# Mutating a nanobody against a Paenibacillus cofactor biosynthesis protein

The target, a dinitrogenase iron-molybdenum cofactor biosynthesis domain-containing protein from Paenibacillus: MRIAFASIDGRHIDGHFGLCTAFSIFELKGGRYRWLESRSVAERQDEAEHDCRMETRVQLIGDCTLLFVCSIGGEAEKRLRQEGIMTLKTESEAEIIPQLDRLLSLMKGDAPLWLLQALRRADKNK

The starting nanobody: QVQLVESGGGLVQAGGSLRLSCAASGRTSNTAAMGWFRQAPGKERESVAAIIVFFGLTHYADSVKGRFTISRDNSKNTVYLQMNSLKPEDTAVYYCAADVRSFTFSADDVDYWGQGTQVTVSS

Residues are numbered sequentially along each chain, without an antibody numbering scheme. All structures and binding changes here come from a prediction model, and none is measured.

The site spans target strands and helices. Initially, the binder's CDR2 and CDR3 loops meet a hydrophobic patch that includes target Phe68, Met86, Leu88 and Trp114. CDR3 also reaches target Glu77 and Arg81, CDR1 meets target Leu113, and CDR2 and the framework surround target Glu91.

Each step mutates the baseline, meaning the best binder so far.

## Step 1: Phe54Leu

What happens to binding if we introduce Phe54Leu?

Result: Predicted binding decreases sharply, and the baseline stays. In CDR2, Phe54 rests against target Leu106. With leucine, the complex cannot be modelled reliably. Leucine is hydrophobic too, so the ring's size or flat shape probably matters.

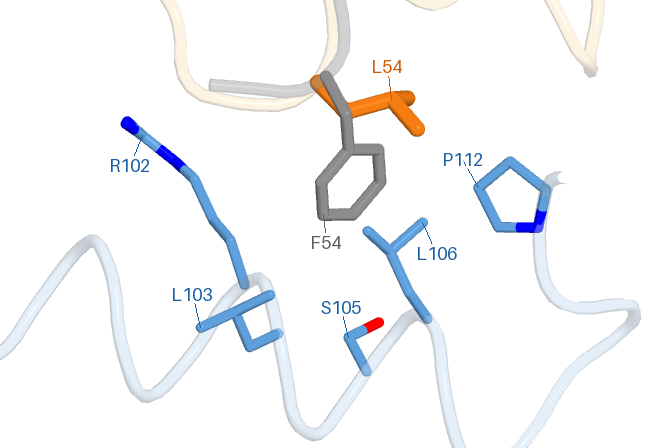
Phe54Leu near target Arg102, Leu103, Leu106 and Pro112, with the old side chain gray, the new one orange and target residues blue. Dashes in these pictures mark polar contacts in a single prediction; the text counts only contacts that most of the models share.

## Step 2: Val100Ile

Is the Val100Ile version a better binder than the baseline?

Result: Yes, it is predicted to be better and becomes the baseline. Val100, in CDR3, has no consistent target contact, while isoleucine just brushes target Trp114. Its extra carbon may fill space at the hydrophobic patch's edge, though so light a contact is only a partial explanation.

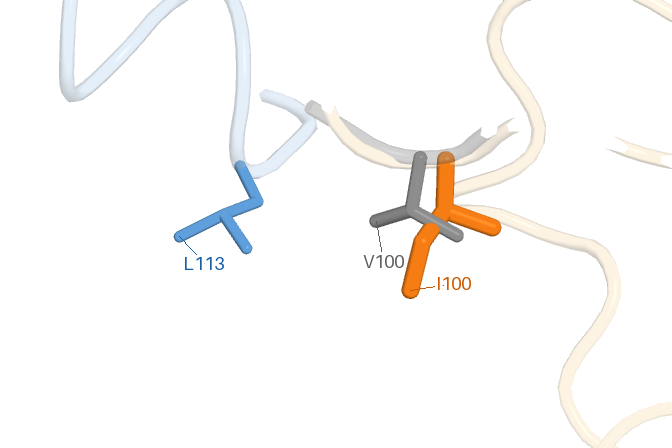
Val100Ile shown with target Leu113.

## Step 3: Phe103Met

Should the Phe103Met variant bind worse than the baseline?

Result: Yes, far worse in the prediction, so it is dropped. The CDR3 ring lies against target Met86, Leu88 and Trp114, whereas methionine yields no dependable binding arrangement. A flexible chain may brace this hydrophobic surface less well than a rigid ring.

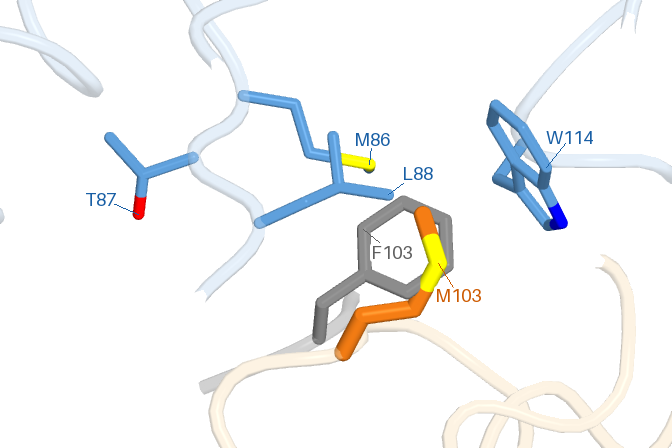
Phe103Met beside target Met86, Leu88 and Trp114.

## Step 4: Thr104Asp

Would swapping the baseline for Thr104Asp improve our hit?

Result: No, it is a large predicted setback, and the baseline stands. Thr104, in CDR3, sits against target Glu77 and hydrogen bonds to it and to target Arg81. The aspartate variant cannot be placed with confidence. Aspartate lacks the hydroxyl donor and would likely repel Glu77.

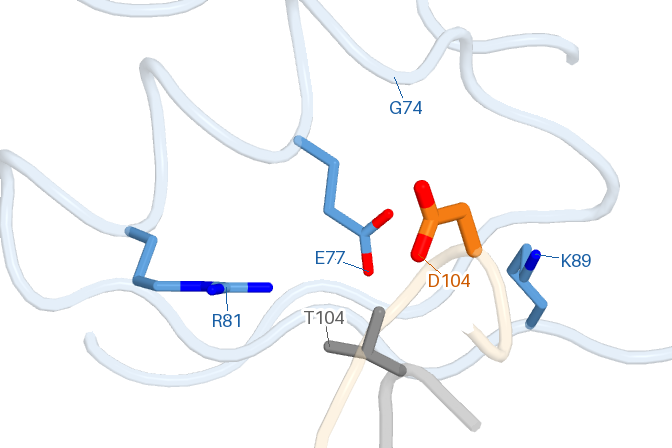
Thr104Asp, laid onto the earlier design's pose, near target Glu77, Arg81 and Lys89.

## Step 5: Ser29Asn, Asn30Asp and Asp109Leu

How does affinity compare when Ser29Asn, Asn30Asp and Asp109Leu are made together?

Result: Predicted affinity is higher, and all three carry forward. In CDR1, Ser29 only grazes target Pro112, while Asn29 hydrogen bonds to the backbone of target Asp110. Asp30 keeps Asn30's hydrogen bond to the target Leu113 backbone and also nestles against that residue. In CDR3, Leu109 trades a salt bridge with target Arg81 for packing, plausibly along the arginine's hydrocarbon stem.

Binder Ile52, Phe55 and Leu57 lose touch with target Leu88, Gln99 and Phe68, respectively. No single mutation can be credited with the net gain.

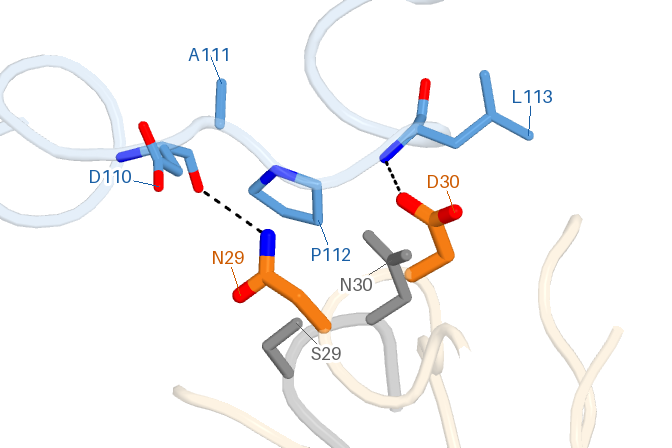
Asn30Asp and Ser29Asn beside target Asp110, Ala111, Pro112 and Leu113.

## Step 6: Phe103Tyr

What does introducing Phe103Tyr do to binding?

Result: Modelled binding falls steeply, so phenylalanine stays. Its fit against target Met86, Leu88 and Trp114 gives way to an uncertain complex. Tyrosine keeps the ring but adds a hydroxyl, which may be too bulky or polar here. With methionine also faring badly, the position appears to need both a ring and a nonpolar tip.

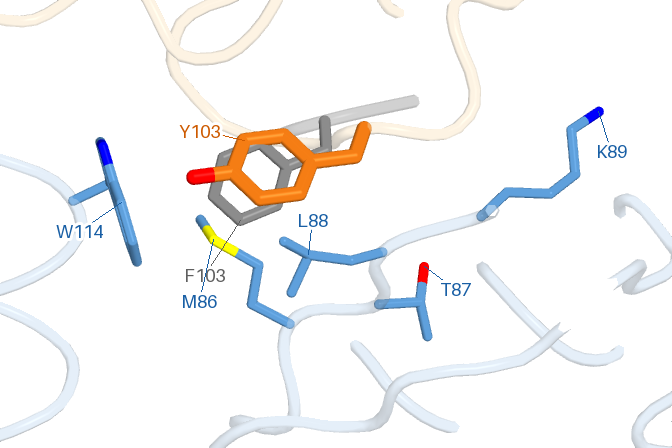
Phe103Tyr among target Met86, Leu88, Lys89 and Trp114.

## Step 7: Thr31Ile

Does Thr31Ile make a better binder than the baseline?

Result: Yes, the model favors it, and it is the new baseline. Thr31, in CDR1, skims target Trp114, and Ile31 has no lasting target contact. However, the three CDR2 contacts lost in step 5 return. The benefit may be indirect, through how the loops settle, since the residue's own contacts do not explain it.

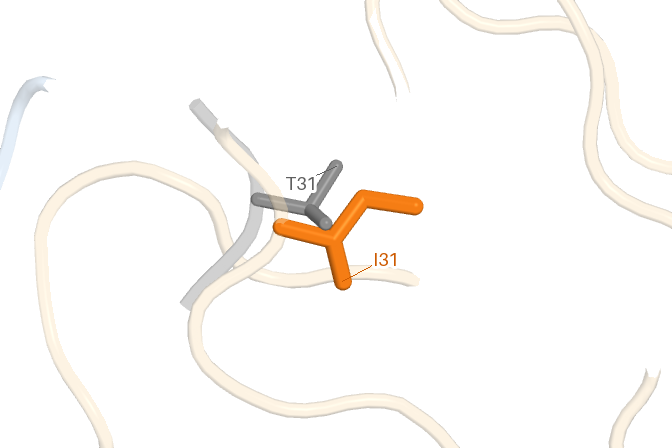
Thr31Ile, with no target residue close enough to draw.

## Step 8: Asp30Leu

Should we expect Asp30Leu to bind worse than the baseline?

Result: Yes, much worse by prediction, and it is set aside. Asp30 hydrogen bonds to the backbone of target Leu113, and the leucine variant has no trustworthy pose. Asparagine and aspartate both make this bond, suggesting that it needs a side-chain oxygen, which leucine lacks.

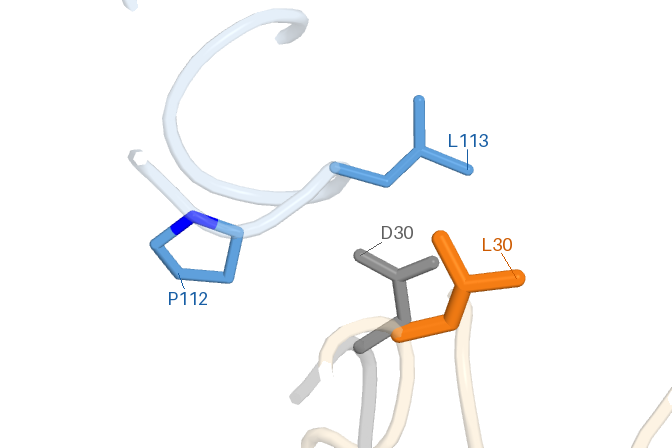
Asp30Leu next to target Pro112 and Leu113.

## Step 9: Phe54Leu

Would Phe54Leu improve our hit now that the baseline has changed?

Result: No, it is again a major computed setback and is not kept. Phe54 now touches target Leu106, Pro112 and Trp114, and its backbone hydrogen bonds to target Arg102. Leucine once more leaves the binding mode unresolved. The same outcome in two backgrounds strengthens the case for a broad ring here.

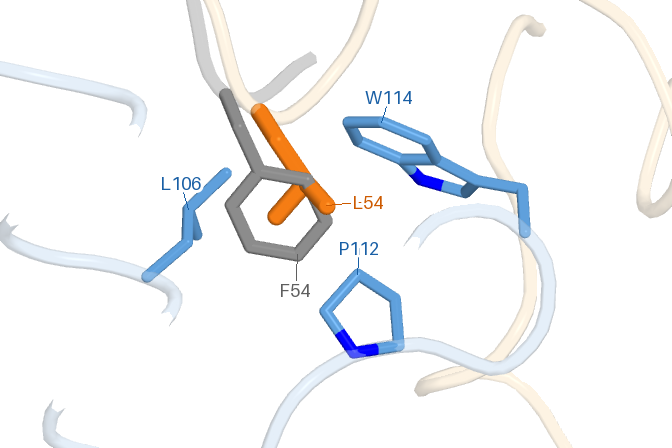
Phe54Leu with target Leu106, Pro112 and Trp114.

## Step 10: Ile52Arg

Imagine a binder differing from the baseline only by Ile52Arg. How would its affinity compare?

Result: Expected affinity is far lower, so Ile52 remains. This CDR2 residue leans on target Leu88, and with arginine the model finds no convincing fit. A long, charged side chain probably suits that nonpolar contact poorly, and nearby target Lys89 could add repulsion.

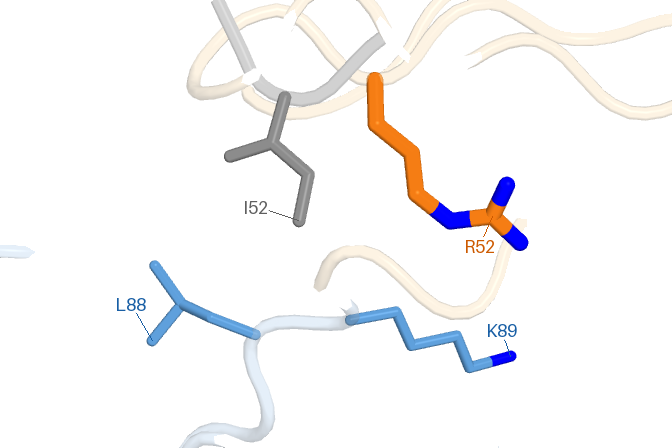
Ile52Arg facing target Leu88 and Lys89.

## Step 11: Phe55Val

If we introduce Phe55Val, what happens to binding?

Result: Predicted binding stays about level, and the baseline is unchanged. Phe55, in CDR2, nests among target Phe68, Leu88, Gln99, Arg102, Leu103 and Trp114. Valine makes only glancing contact with target Lys89, Thr90, Gln99 and Arg102.

Binder Phe54 picks up packing with target Phe68, Leu88 and Arg102 while leaving Pro112, so the neighboring ring appears to compensate. Binder Leu57 loses target Phe68, and binder Thr58 loses its backbone hydrogen bond with target Glu91.

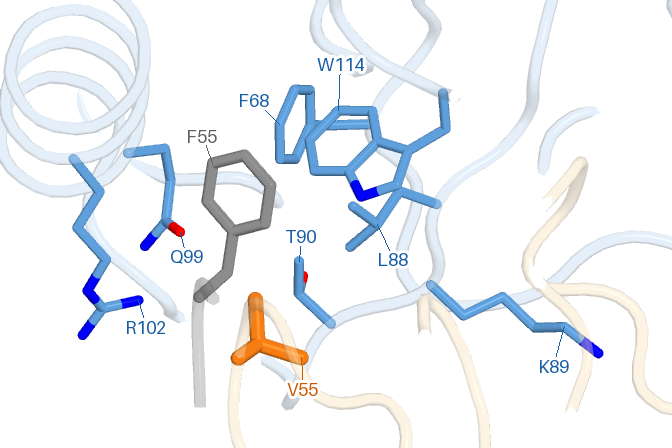
Phe55Val amid target Phe68, Leu88, Lys89, Thr90, Gln99 and Arg102.

## Step 12: Thr104Pro

Is Thr104Pro a better binder than the baseline?

Result: No, it is predicted to be far poorer and is discarded. Threonine touches and hydrogen bonds to target Glu77, while proline gives no reliable complex. Proline may distort CDR3, and like aspartate it removes the hydroxyl, which could explain both results.

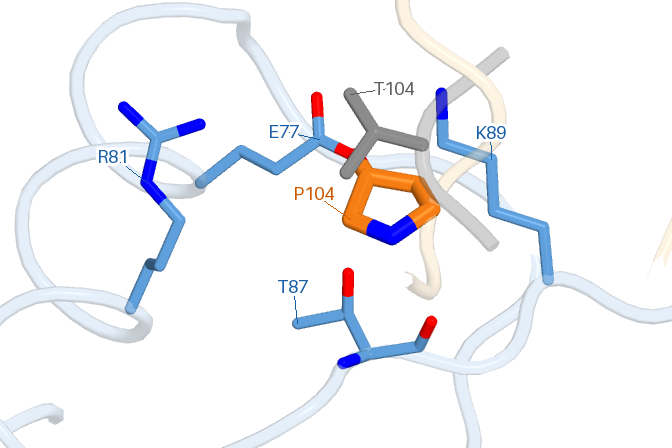
Thr104Pro near target Glu77, Arg81, Thr87 and Lys89.

## Step 13: Asn29Phe

Should the Asn29Phe variant bind worse than the baseline?

Result: No, it is expected to bind better and takes over as baseline. Asparagine's hydrogen bond to the target Asp110 backbone gives way to a ring lying along target Asp110, Ala111 and Pro112. Covering this loop, especially its nonpolar alanine and proline, seems worth more than an exposed hydrogen bond. Meanwhile, the backbone bond to target Arg102 passes from binder Phe54 to Phe55.

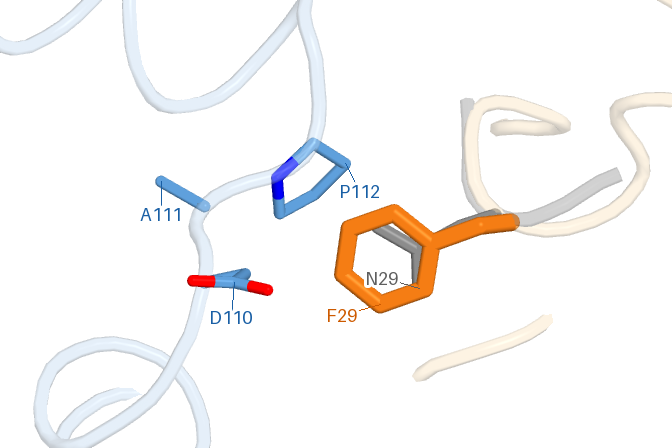
Asn29Phe alongside target Asp110, Ala111 and Pro112.

## Step 14: Leu109Val

Would replacing the baseline with Leu109Val improve our hit?

Result: No, it is a lateral change in the model, so leucine stays. Leu109 rests on target Arg81, which the shorter valine scarcely reaches. Close packing here apparently contributes little.

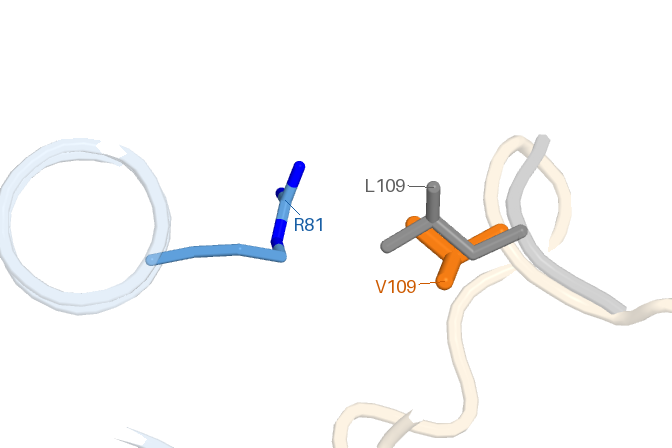
Leu109Val opposite target Arg81.

## Step 15: Leu57Met

How would affinity compare if Leu57Met were the only difference from the baseline?

Result: Predicted affinity is comparable, and the baseline holds. In CDR2, leucine contacts target Phe68 and Thr90, while methionine contacts target Leu88 and Thr90. Binder His59 gains a hydrogen bond to the target Lys89 backbone. Against that, binder Ile52 loses target Leu88, binder Phe55 loses target Gln99, and binder Thr58 loses its backbone bond with target Glu91. These exchanges seem to cancel.

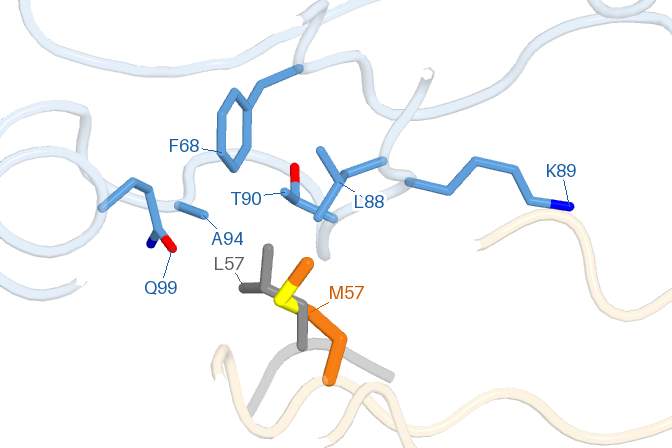
Leu57Met near target Phe68, Leu88, Lys89 and Thr90.

## Step 16: Phe55Tyr

What happens to binding with Phe55Tyr?

Result: Computed binding drops heavily, so Phe55 is retained. Its ring occupies the pocket around target Phe68, Leu88 and Leu103, with a backbone bond to target Arg102. Tyrosine produces no credible arrangement. Since the smaller valine is tolerated, the likely problem is crowding or burying the added hydroxyl.

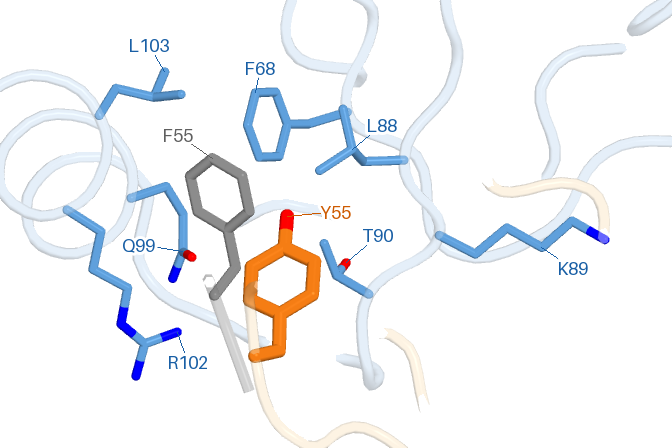
Phe55Tyr surrounded by target Phe68, Leu88, Gln99, Arg102 and Leu103.

## Step 17: Phe55Leu, Leu57Ala and Phe103Met

Is a version combining Phe55Leu, Leu57Ala and Phe103Met better than the baseline?

Result: No, it is a much poorer binder in the prediction, and none of the three is kept. Leu55 contacts only target Leu88 and Thr90, giving up most of the pocket and the Arg102 bond. Ala57 leaves target Phe68 and Thr90 and merely brushes Lys89 and Glu91. Binder Met103 keeps the ring's partners, target Met86, Leu88 and Trp114.

Binder Phe54 gains target Phe68, Leu88 and Leu103, but binder Ile52 loses Leu88. Target Glu91 loses both its backbone bond with binder Thr58 and its salt bridge with binder Lys65. Phe103Met is strongly unfavorable alone in step 3, but the loss here cannot be assigned to one mutation.

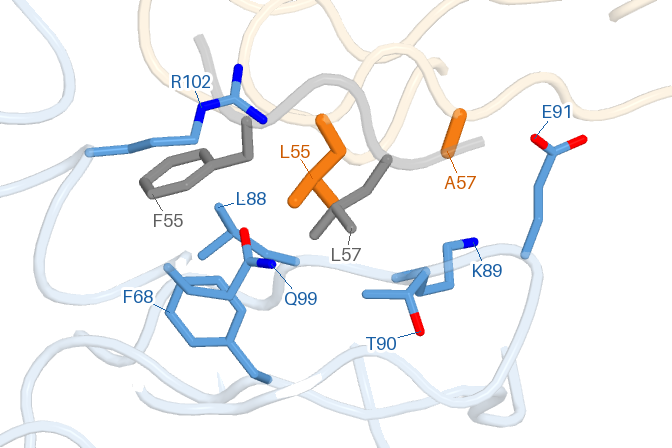
Phe55Leu and Leu57Ala near target Phe68, Leu88, Thr90, Glu91 and Arg102.

## The resulting design

The best design overall comes from step 13: QVQLVESGGGLVQAGGSLRLSCAASGRTFDIAAMGWFRQAPGKERESVAAIIVFFGLTHYADSVKGRFTISRDNSKNTVYLQMNSLKPEDTAVYYCAADIRSFTFSADLVDYWGQGTQVTVSS

Relative to the start, it carries Ser29Phe, Asn30Asp, Thr31Ile, Val100Ile and Asp109Leu. It is predicted to bind far better, with a confidently modelled interface.

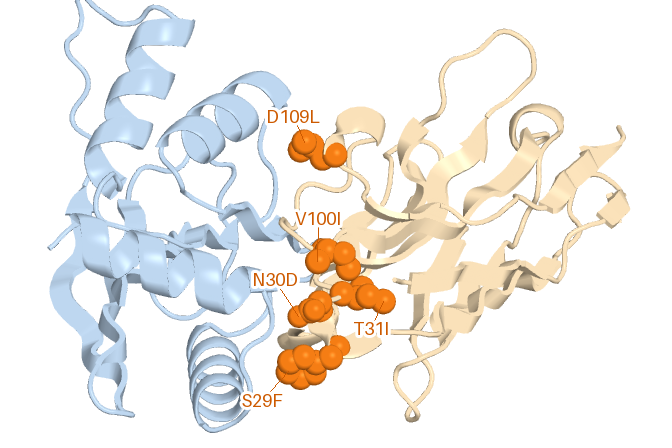
The whole final complex, with the target pale blue, the binder pale orange and side chains that differ from the start as orange spheres.

## What this target wants from a binder

The predictions favor a hydrophobic center, with binder Phe54 against target Leu106, Pro112 and Trp114, binder Phe103 against target Met86, Leu88 and Trp114, and binder Ile52 on target Leu88. Binder Phe55 fills the pocket by target Phe68, although valine is tolerated, apparently because Phe54 shifts over.

Around the edge, they favor a ring at binder position 29 over the target's Asp110 to Pro112 loop, an acceptor at 30 for the target Leu113 backbone, and threonine at 104 for target Glu77. Isoleucine is preferred at 31 and 100 despite little direct contact. Binder Thr58, His59, Tyr60 and Lys65 hold target Glu91, though none is mutated here. There is leeway at binder 57, for leucine or methionine, and at 109, for leucine or valine.

The predictions argue against tyrosine at binder positions 55 and 103, leucine at 54, methionine at 103, arginine at 52, and mutations that remove the hydrogen-bonding side chains at 30 and 104.